Fitting a minibinder to a greasy, positively charged site

A surface that mixes hydrophobic side chains with lysines and arginines poses two problems at once. A binder has to cover the greasy parts while leaving the charges paired or within reach of water. The target here, a SpoVT-AbrB domain-containing protein from Desulfitobacteriaceae, presented such a surface to a 90-residue helical minibinder.

Target sequence: METYRVKIGAEGEISLPLELRNLFGLAPGDTLDLCVDSEGKVFVRTAERSVEPLSDFFEDLIIGDLHSAGFTGDELKNRLLEQKLKLSTVLDRMAEEGYRAHKNFQSVKWRAIQSIKSLESMKSSPTPYQVVVTTRGIHDLAVLQAAELKEIPAVLSQLEEDPLGFKRLKGPYYETYRVSFRCGHKEYRVVYTIFAPENLVVVLTIGKRKAIFEKLNGIA

Starting binder: GLSEKLLEFMEAFAELVVPRYVKELVEELKREGKVDEEDIQEYADFDAFLFVRELGEFLPKGVDKEEVYDAYYEIVFELLKEKLKKELSK

A model of the two together, with the target as the first chain:
Amino acid sequence: METYRVKIGAEGEISLPLELRNLFGLAPGDTLDLCVDSEGKVFVRTAERSVEPLSDFFEDLIIGDLHSAGFTGDELKNRLLEQKLKLSTVLDRMAEEGYRAHKNFQSVKWRAIQSIKSLESMKSSPTPYQVVVTTRGIHDLAVLQAAELKEIPAVLSQLEEDPLGFKRLKGPYYETYRVSFRCGHKEYRVVYTIFAPENLVVVLTIGKRKAIFEKLNGIA
Amino acid sequence: GLSEKLLEFMEAFAELVVPRYVKELVEELKREGKVDEEDIQEYADFDAFLFVRELGEFLPKGVDKEEVYDAYYEIVFELLKEKLKKELSK
Repeated sequence: METYRVKIGAEGEISLPLELRNLFGLAPGDTLDLCVDSEGKVFVRTAERSVEPLSDFFEDLIIGDLHSAGFTGDELKNRLLEQKLKLSTVLDRMAEEGYRAHKNFQSVKWRAIQSIKSLESMKSSPTPYQVVVTTRGIHDLAVLQAAELKEIPAVLSQLEEDPLGFKRLKGPYYETYRVSFRCGHKEYRVVYTIFAPENLVVVLTIGKRKAIFEKLNGIA
Repeated sequence: GLSEKLLEFMEAFAELVVPRYVKELVEELKREGKVDEEDIQEYADFDAFLFVRELGEFLPKGVDKEEVYDAYYEIVFELLKEKLKKELSK
């Protein structure tokens, strides 16, 4: 971790070191946020936008809920302040990065390896990759209807030939890939990771498009 | 349906969040040479998932969380498309 020491000027100002300005592409007139977390740590955030006005904007929703729960007077004020702090913390996380699933992904990756009994039995197949399905993936297959199951062999065959030909997931799951298929009006995804040294594809979960991030979050 | 206040919040919050996704999509376009509607859809799905999961306790009791997901997804998806198109026309 690098540390940059700055002096506070007579008017309370600080000069941001040139190295930091260059690193973050900052120019005169740009806005930075000085943030204090619930533990009292101070950090600087490059401003896309502050979420603080949004917590005030959400305030009417919180007040209505507290009124419905029967709180009034000072008790309502105290609970409102508590809820606004929780909300502001959540909004700040969502505005910055969203969830950091890197820790969860490493856990999923290790569990996938542990559930594969024989990596030494790499097949001498005409296909470049072997595809294995985790215990969770098998359970996901078991709840698919016949129409969806019919599509699975072709999808897995595509992964055996060229798993790098499909897209990576976005956000905190950037080390995983997905391939999509349709059944009726619904879009489904097969989410997998690649162990390149072993020429191995591990299918992590299978499900409807709208359920995939919840399924991935639940694997960890 | 969802209340007008909740929808207004969703729109305001999406305006705050989406610019970061636009930057990431532009950077991906420079690296990969291509960005398509599925990339936009995935950001909107991820953000809608987070919205329901993280903000659910602040929502009015009895609100249909699938409705919340779909409404916020659509707001983010359309805003992302709009801002990305604008950024690429520079």

All structures and binding effects described here were computed, not measured. Each step mutated the best design so far and was judged against it, and only predicted improvements were carried forward.

Step 1 changed Pro19 to Trp in the binder's first helix, and predicted binding stayed about the same. Proline had no steady partner, whereas tryptophan rested against the target's Arg49, a contact that apparently added little.

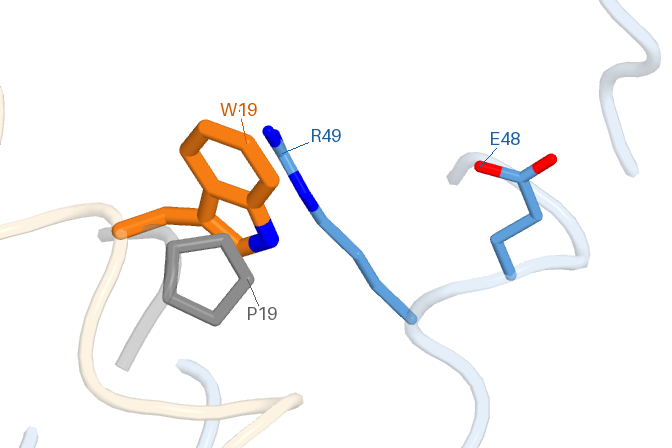
Pro19 to Trp near target Glu48 and Arg49, with the old side chain gray, the new one orange and target residues blue. Here and below, any dashes link polar atoms that lie close in one sampled model; the text goes by what most predictions agree on, which may be fewer bonds.

Step 2 combined Leu16 to Trp, Val17 to Tyr and Glu42 to Ser, with little predicted effect on binding. In the first helix, tryptophan reached further, to target residues including Leu54 and Leu91, and tyrosine settled against target Met94. In the second, serine hydrogen-bonded to the backbone of target Lys170 but gave up glutamate's salt bridge to target Arg178. Gains and losses may have cancelled.

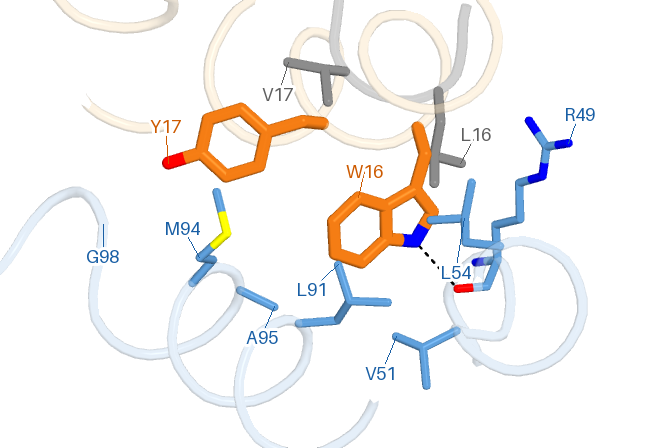
Leu16 to Trp and Val17 to Tyr, with target Arg49, Leu54, Leu91 and Met94.

Arg53 to Lys, in step 3, was predicted to boost binding and was kept. From the second helix, arginine had hydrogen-bonded to the target's Asn217, which lysine only grazed. The contacts do not explain the gain.

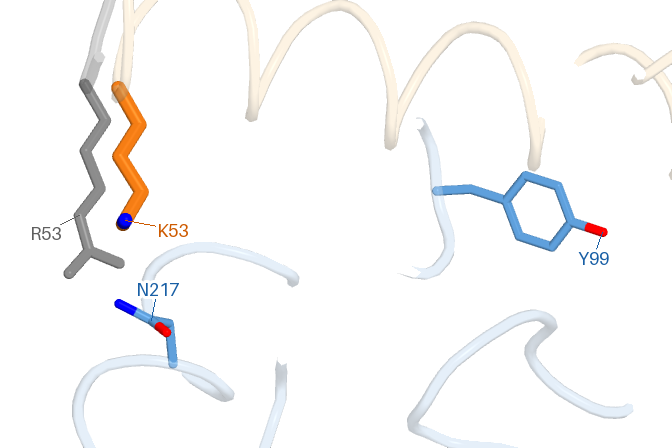
Arg53 to Lys beside target Tyr99 and Asn217.

Step 4 made Glu54 to Phe, Pro60 to Lys and Tyr69 to Lys, and was predicted to diminish binding greatly. Binder Glu54 had paired with target Arg93, while Pro60 in a loop and Tyr69 in the third helix had lain against target Leu61 and Lys210, respectively. The mutant could not be placed reliably, so its contacts are unknown. Added positive charge plausibly suited this basic site poorly.

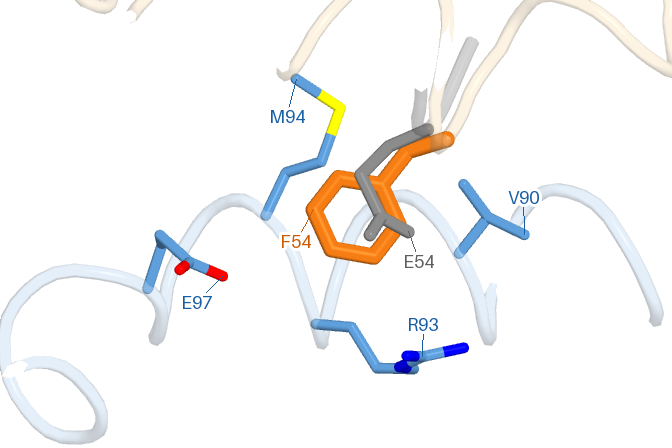
Glu54 to Phe with target Val90, Arg93, Met94 and Glu97.

Step 5 paired Glu42 to Asp with Phe51 to Val, both in the second helix, for a large predicted boost in binding. Glutamate had formed salt bridges with the target's Arg178 and Arg189. The shorter aspartate kept the first, nestled against target Leu169 and hydrogen-bonded to the backbone of target Lys170. Valine sat against target Met94, which phenylalanine had only brushed. Smaller side chains may have seated the helix better, though neither was tested alone. Both were carried forward.

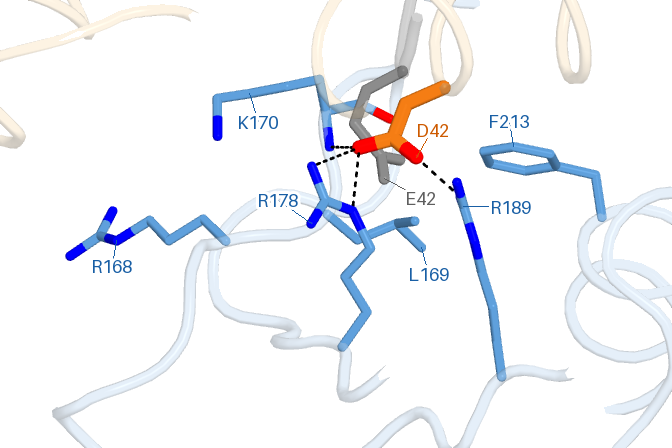
Glu42 to Asp among target Leu169, Lys170, Arg178 and Arg189.

In step 6, Leu6 to Tyr, Phe49 to Tyr and Phe58 to Asn were together predicted to diminish binding. Binder Tyr49 kept the old ring's contacts and added a hydrogen bond to target Asn217. However, binder positions 6 and 58 both let go of the target's own Phe58, and the asparagine also lost target Leu87. The missing hydrophobic contact probably outweighed the new bond.

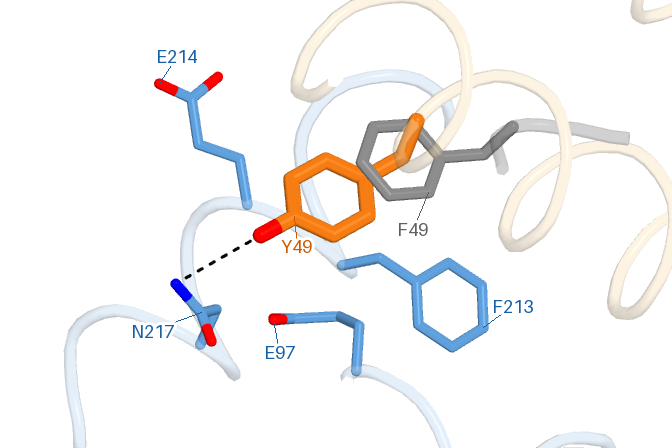
Phe49 to Tyr with target Phe213, Glu214 and Asn217.

Tyr43 to Phe, step 7, left predicted binding essentially unchanged. Either ring lay against the target's Lys170 from the second helix, suggesting that the hydroxyl was dispensable.

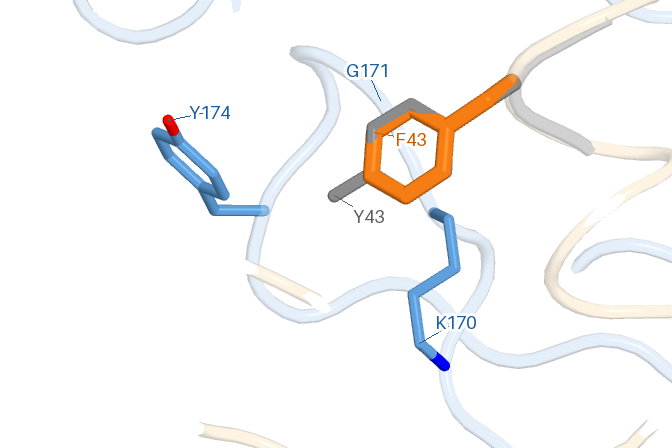
Tyr43 to Phe near target Lys170, Gly171 and Tyr174.

Step 8 tried Leu16 to Ile with Asp45 to Asn, and the pair was predicted to diminish binding. Binder position 16 moved from the target's Arg49 to its Val51 and Leu54. In the second helix, asparagine still touched target Phe213, but the salt bridge to target Arg209 became a hydrogen bond. An amide has nearly the shape of a carboxylate without its attraction for a positive charge, which may have been the cost.

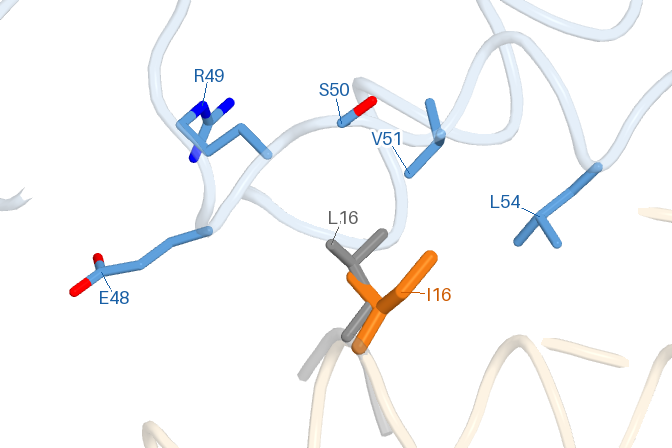
Leu16 to Ile with target Arg49, Ser50, Val51 and Leu54.

With Phe13 to Tyr in step 9, predicted binding hardly moved. This first-helix ring stayed against the target's Leu54, Leu91 and Met94, and tyrosine added a hydrogen bond to the backbone of target Ala95. That bond may only have repaid the cost of taking a hydroxyl out of water.

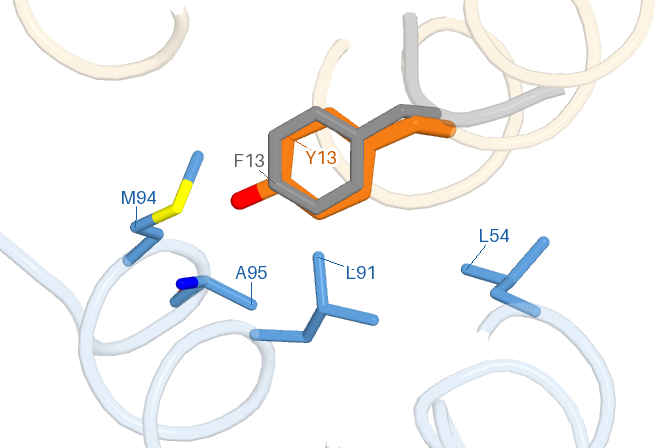
Phe13 to Tyr among target Leu54, Leu91, Met94 and Ala95.

Step 10 revisited Leu16 to Ile alongside Tyr43 to Phe and made no real difference to predicted binding. Isoleucine again exchanged the target's Arg49 for its Val51 and Leu54, and phenylalanine stayed on target Lys170. Since isoleucine was tolerated here, losing the charge of binder Asp45 was the likelier problem in step 8.

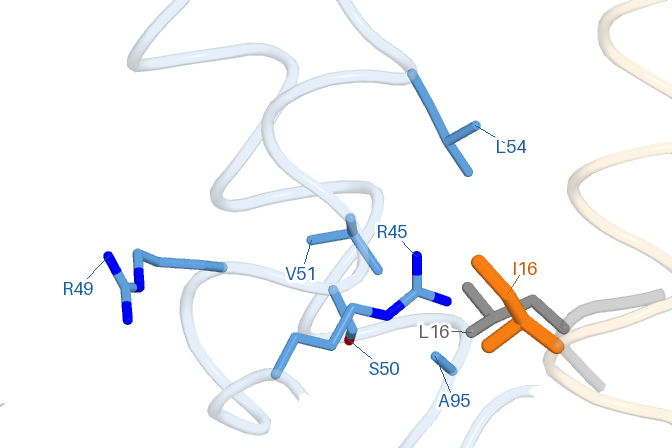
Leu16 to Ile near target Arg49, Val51, Leu54 and Ala95.

Lys53 to Thr and Tyr73 to Arg, in step 11, were predicted to diminish binding sharply. Threonine lost lysine's faint contact with target Asn217. In the third helix, a ring that had leaned on target Arg209 became a positive charge beside it, so repulsion is a reasonable suspect. The binder also lost hydrogen bonds to the target's Lys167 and Arg189.

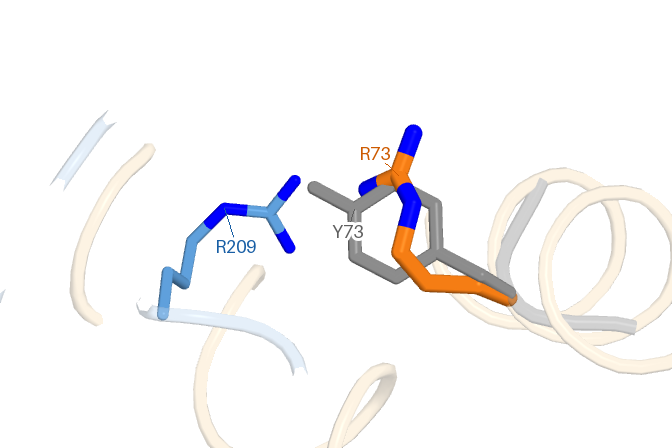
Tyr73 to Arg beside target Arg209.

Step 12 introduced Leu6 to Arg and Lys34 to Gln, and predicted binding held roughly level. Arginine lay against target Leu61, where leucine had met target Phe58. In a binder loop, glutamine lost the backbone hydrogen bond to target Lys167. Salt bridges to the target's Lys86 and Lys210 went too, and the contacts leave it unclear why this cost so little.

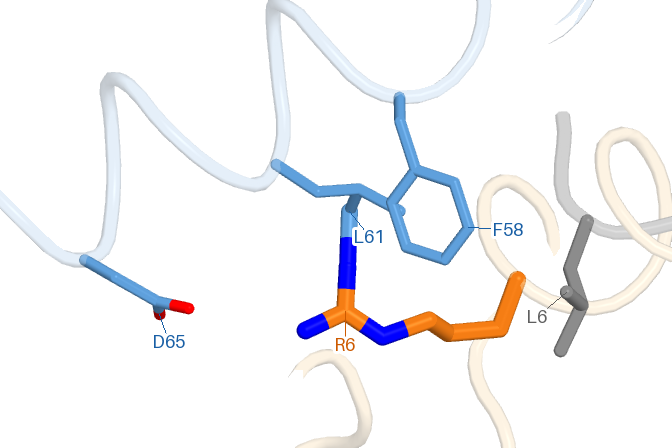
Leu6 to Arg with target Phe58, Leu61 and Asp65.

Step 13 brought Glu11 to Asp, Phe46 to Tyr and Asp47 to Gln, a set that was predicted to boost binding and joined the best design so far. Binder positions 11 and 47 had no steady target partner before or after, and Tyr46, in the second helix, covered the target's Pro172 and Phe213 just as phenylalanine had. No new contact accounts for the gain, and no single mutation can be credited.

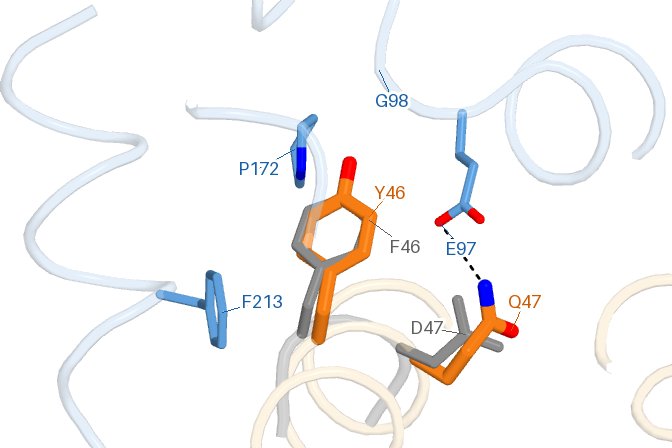
Phe46 to Tyr and Asp47 to Gln near target Glu97, Gly98, Pro172 and Phe213.

Glu28 to Pro, step 14, was predicted to diminish binding. It removed a salt bridge to the target's Lys170 and put a residue with no backbone amide hydrogen into the first helix. Either the lost pairing or a disturbed helix could be responsible, and contacts gained elsewhere did not compensate.

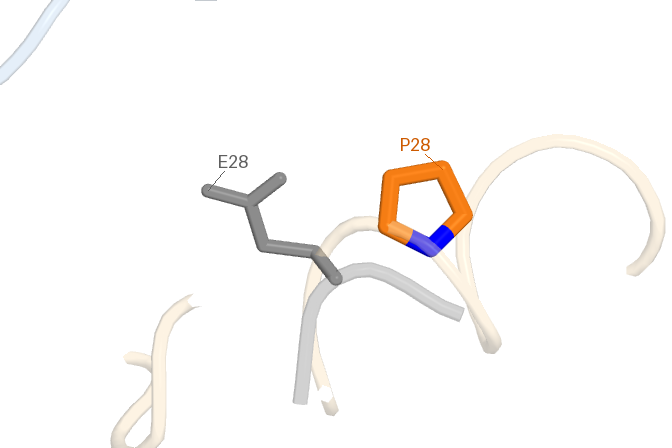
Glu28 to Pro, with the earlier binder overlaid on the new pose.

In step 15, Gln41 to His, Lys61 to Trp and Tyr69 to Trp greatly diminished predicted binding. Histidine, in the second helix, lost glutamine's hydrogen bond to target Arg189, and binder position 61 lost a glancing contact with target Asp65. Binder Trp69 still lay on target Lys210 but lacked tyrosine's hydrogen bond to its backbone, and binder Glu66 lost its salt bridge to that lysine. Bulk seemed a poor substitute for these polar links.

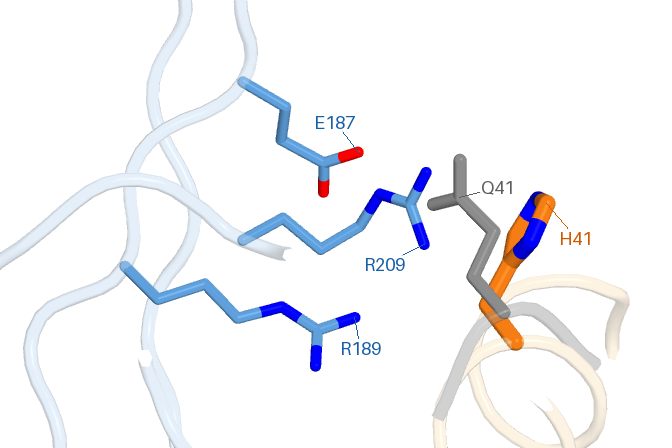
Gln41 to His with target Glu187, Arg189 and Arg209.

Step 16 changed Val35 to Asp, Glu66 to Tyr and Tyr73 to Lys, which was predicted to diminish binding severely. The old residues had, in turn, brushed the target's Lys167, paired with its Lys210 and leaned on its Arg209. None of the replacements found a steady partner, and the binder shifted, losing salt bridges to target Lys170 and Arg178 as well. As in step 11, a positive charge at binder position 73 may have contributed.

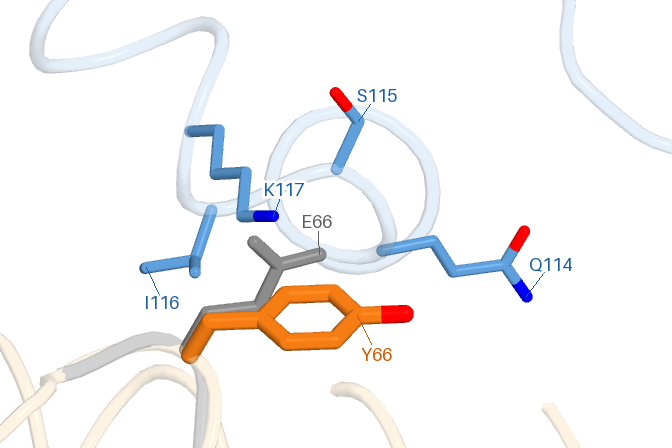
Glu66 to Tyr with target Gln114, Ser115, Ile116 and Lys117, the earlier binder overlaid on the new pose.

Tyr43 to Gln, Tyr46 to Trp and Leu50 to Val made up step 17, and predicted binding diminished. Tryptophan reached further, to target Gly98 and Tyr173, and hydrogen-bonded to the backbone of target Glu97, while valine kept leucine's contact with target Met94. Glutamine, however, only skimmed target Lys170, which also lost its salt bridge with binder Glu28. Given that phenylalanine had been tolerated at binder position 43, a ring against the lysine's carbon chain may be what counted.

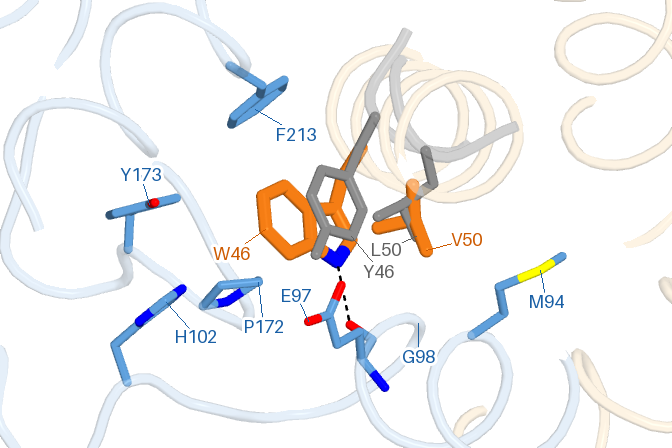
Tyr46 to Trp and Leu50 to Val among target Met94, Glu97, Pro172, Tyr173 and Phe213.

Step 18, Phe49 to Leu, was predicted to diminish binding. From the second helix, leucine still met the target's Phe213 and Glu214 but no longer reached its Asn217. The broader aromatic ring probably covered this stretch of target helix better.

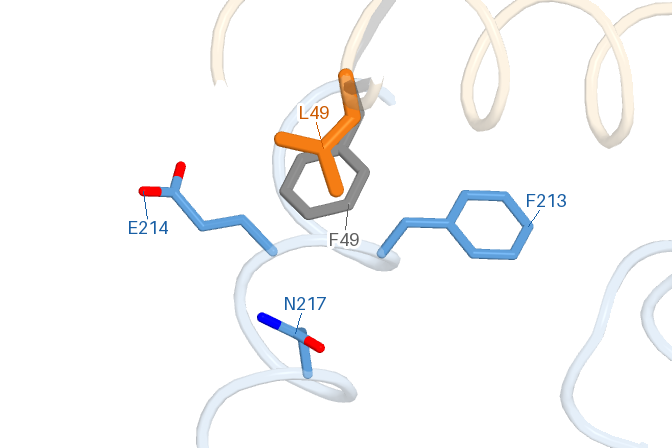
Phe49 to Leu with target Phe213, Glu214 and Asn217.

The best design overall came from step 13 and was predicted to bind far better than the starting binder, with a confidently modelled interface. It carried Glu11 to Asp, Glu42 to Asp, Phe46 to Tyr, Asp47 to Gln, Phe51 to Val and Arg53 to Lys.

Final binder: GLSEKLLEFMDAFAELVVPRYVKELVEELKREGKVDEEDIQDYADYQAFLVVKELGEFLPKGVDKEEVYDAYYEIVFELLKEKLKKELSK

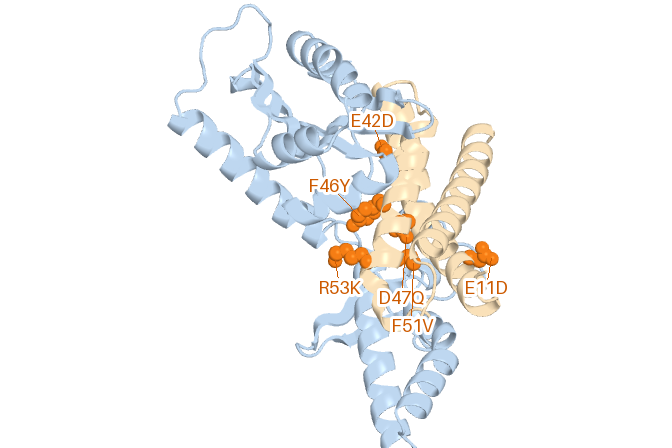
The final complex, with the target pale blue, the binder pale orange and side chains that differ from the start as orange spheres.

The predictions favored a binder that met the target's positive charges with acids: Glu28 and Asp39 for target Lys170, Glu38 and Asp42 for target Arg178, Asp45 for target Arg209, Glu54 for target Arg93, and Glu66 and Asp70 for target Lys210. They also favored hydrophobic cover, with binder Phe9, Phe13 and Phe58 over the patch around the target's Leu54, Phe58, Leu87 and Met94. Aromatic rings suited binder positions 46 and 49, against target Phe213, and positions 43, 69 and 73, along the target's long basic side chains. The largest predicted gain came with the smaller Asp42 and Val51 together, and lysine was preferred to arginine at binder position 53.

The predictions argued against proline at binder position 28 and leucine at 49. Less directly, because the mutations came in groups, they disfavored a positive charge at 69 or 73, removing the acid at 45, 54 or 66, and replacing the ring at 43 or 58 with an amide. Extra bulk or one more hydrogen bond along the first helix did not by itself boost predicted binding.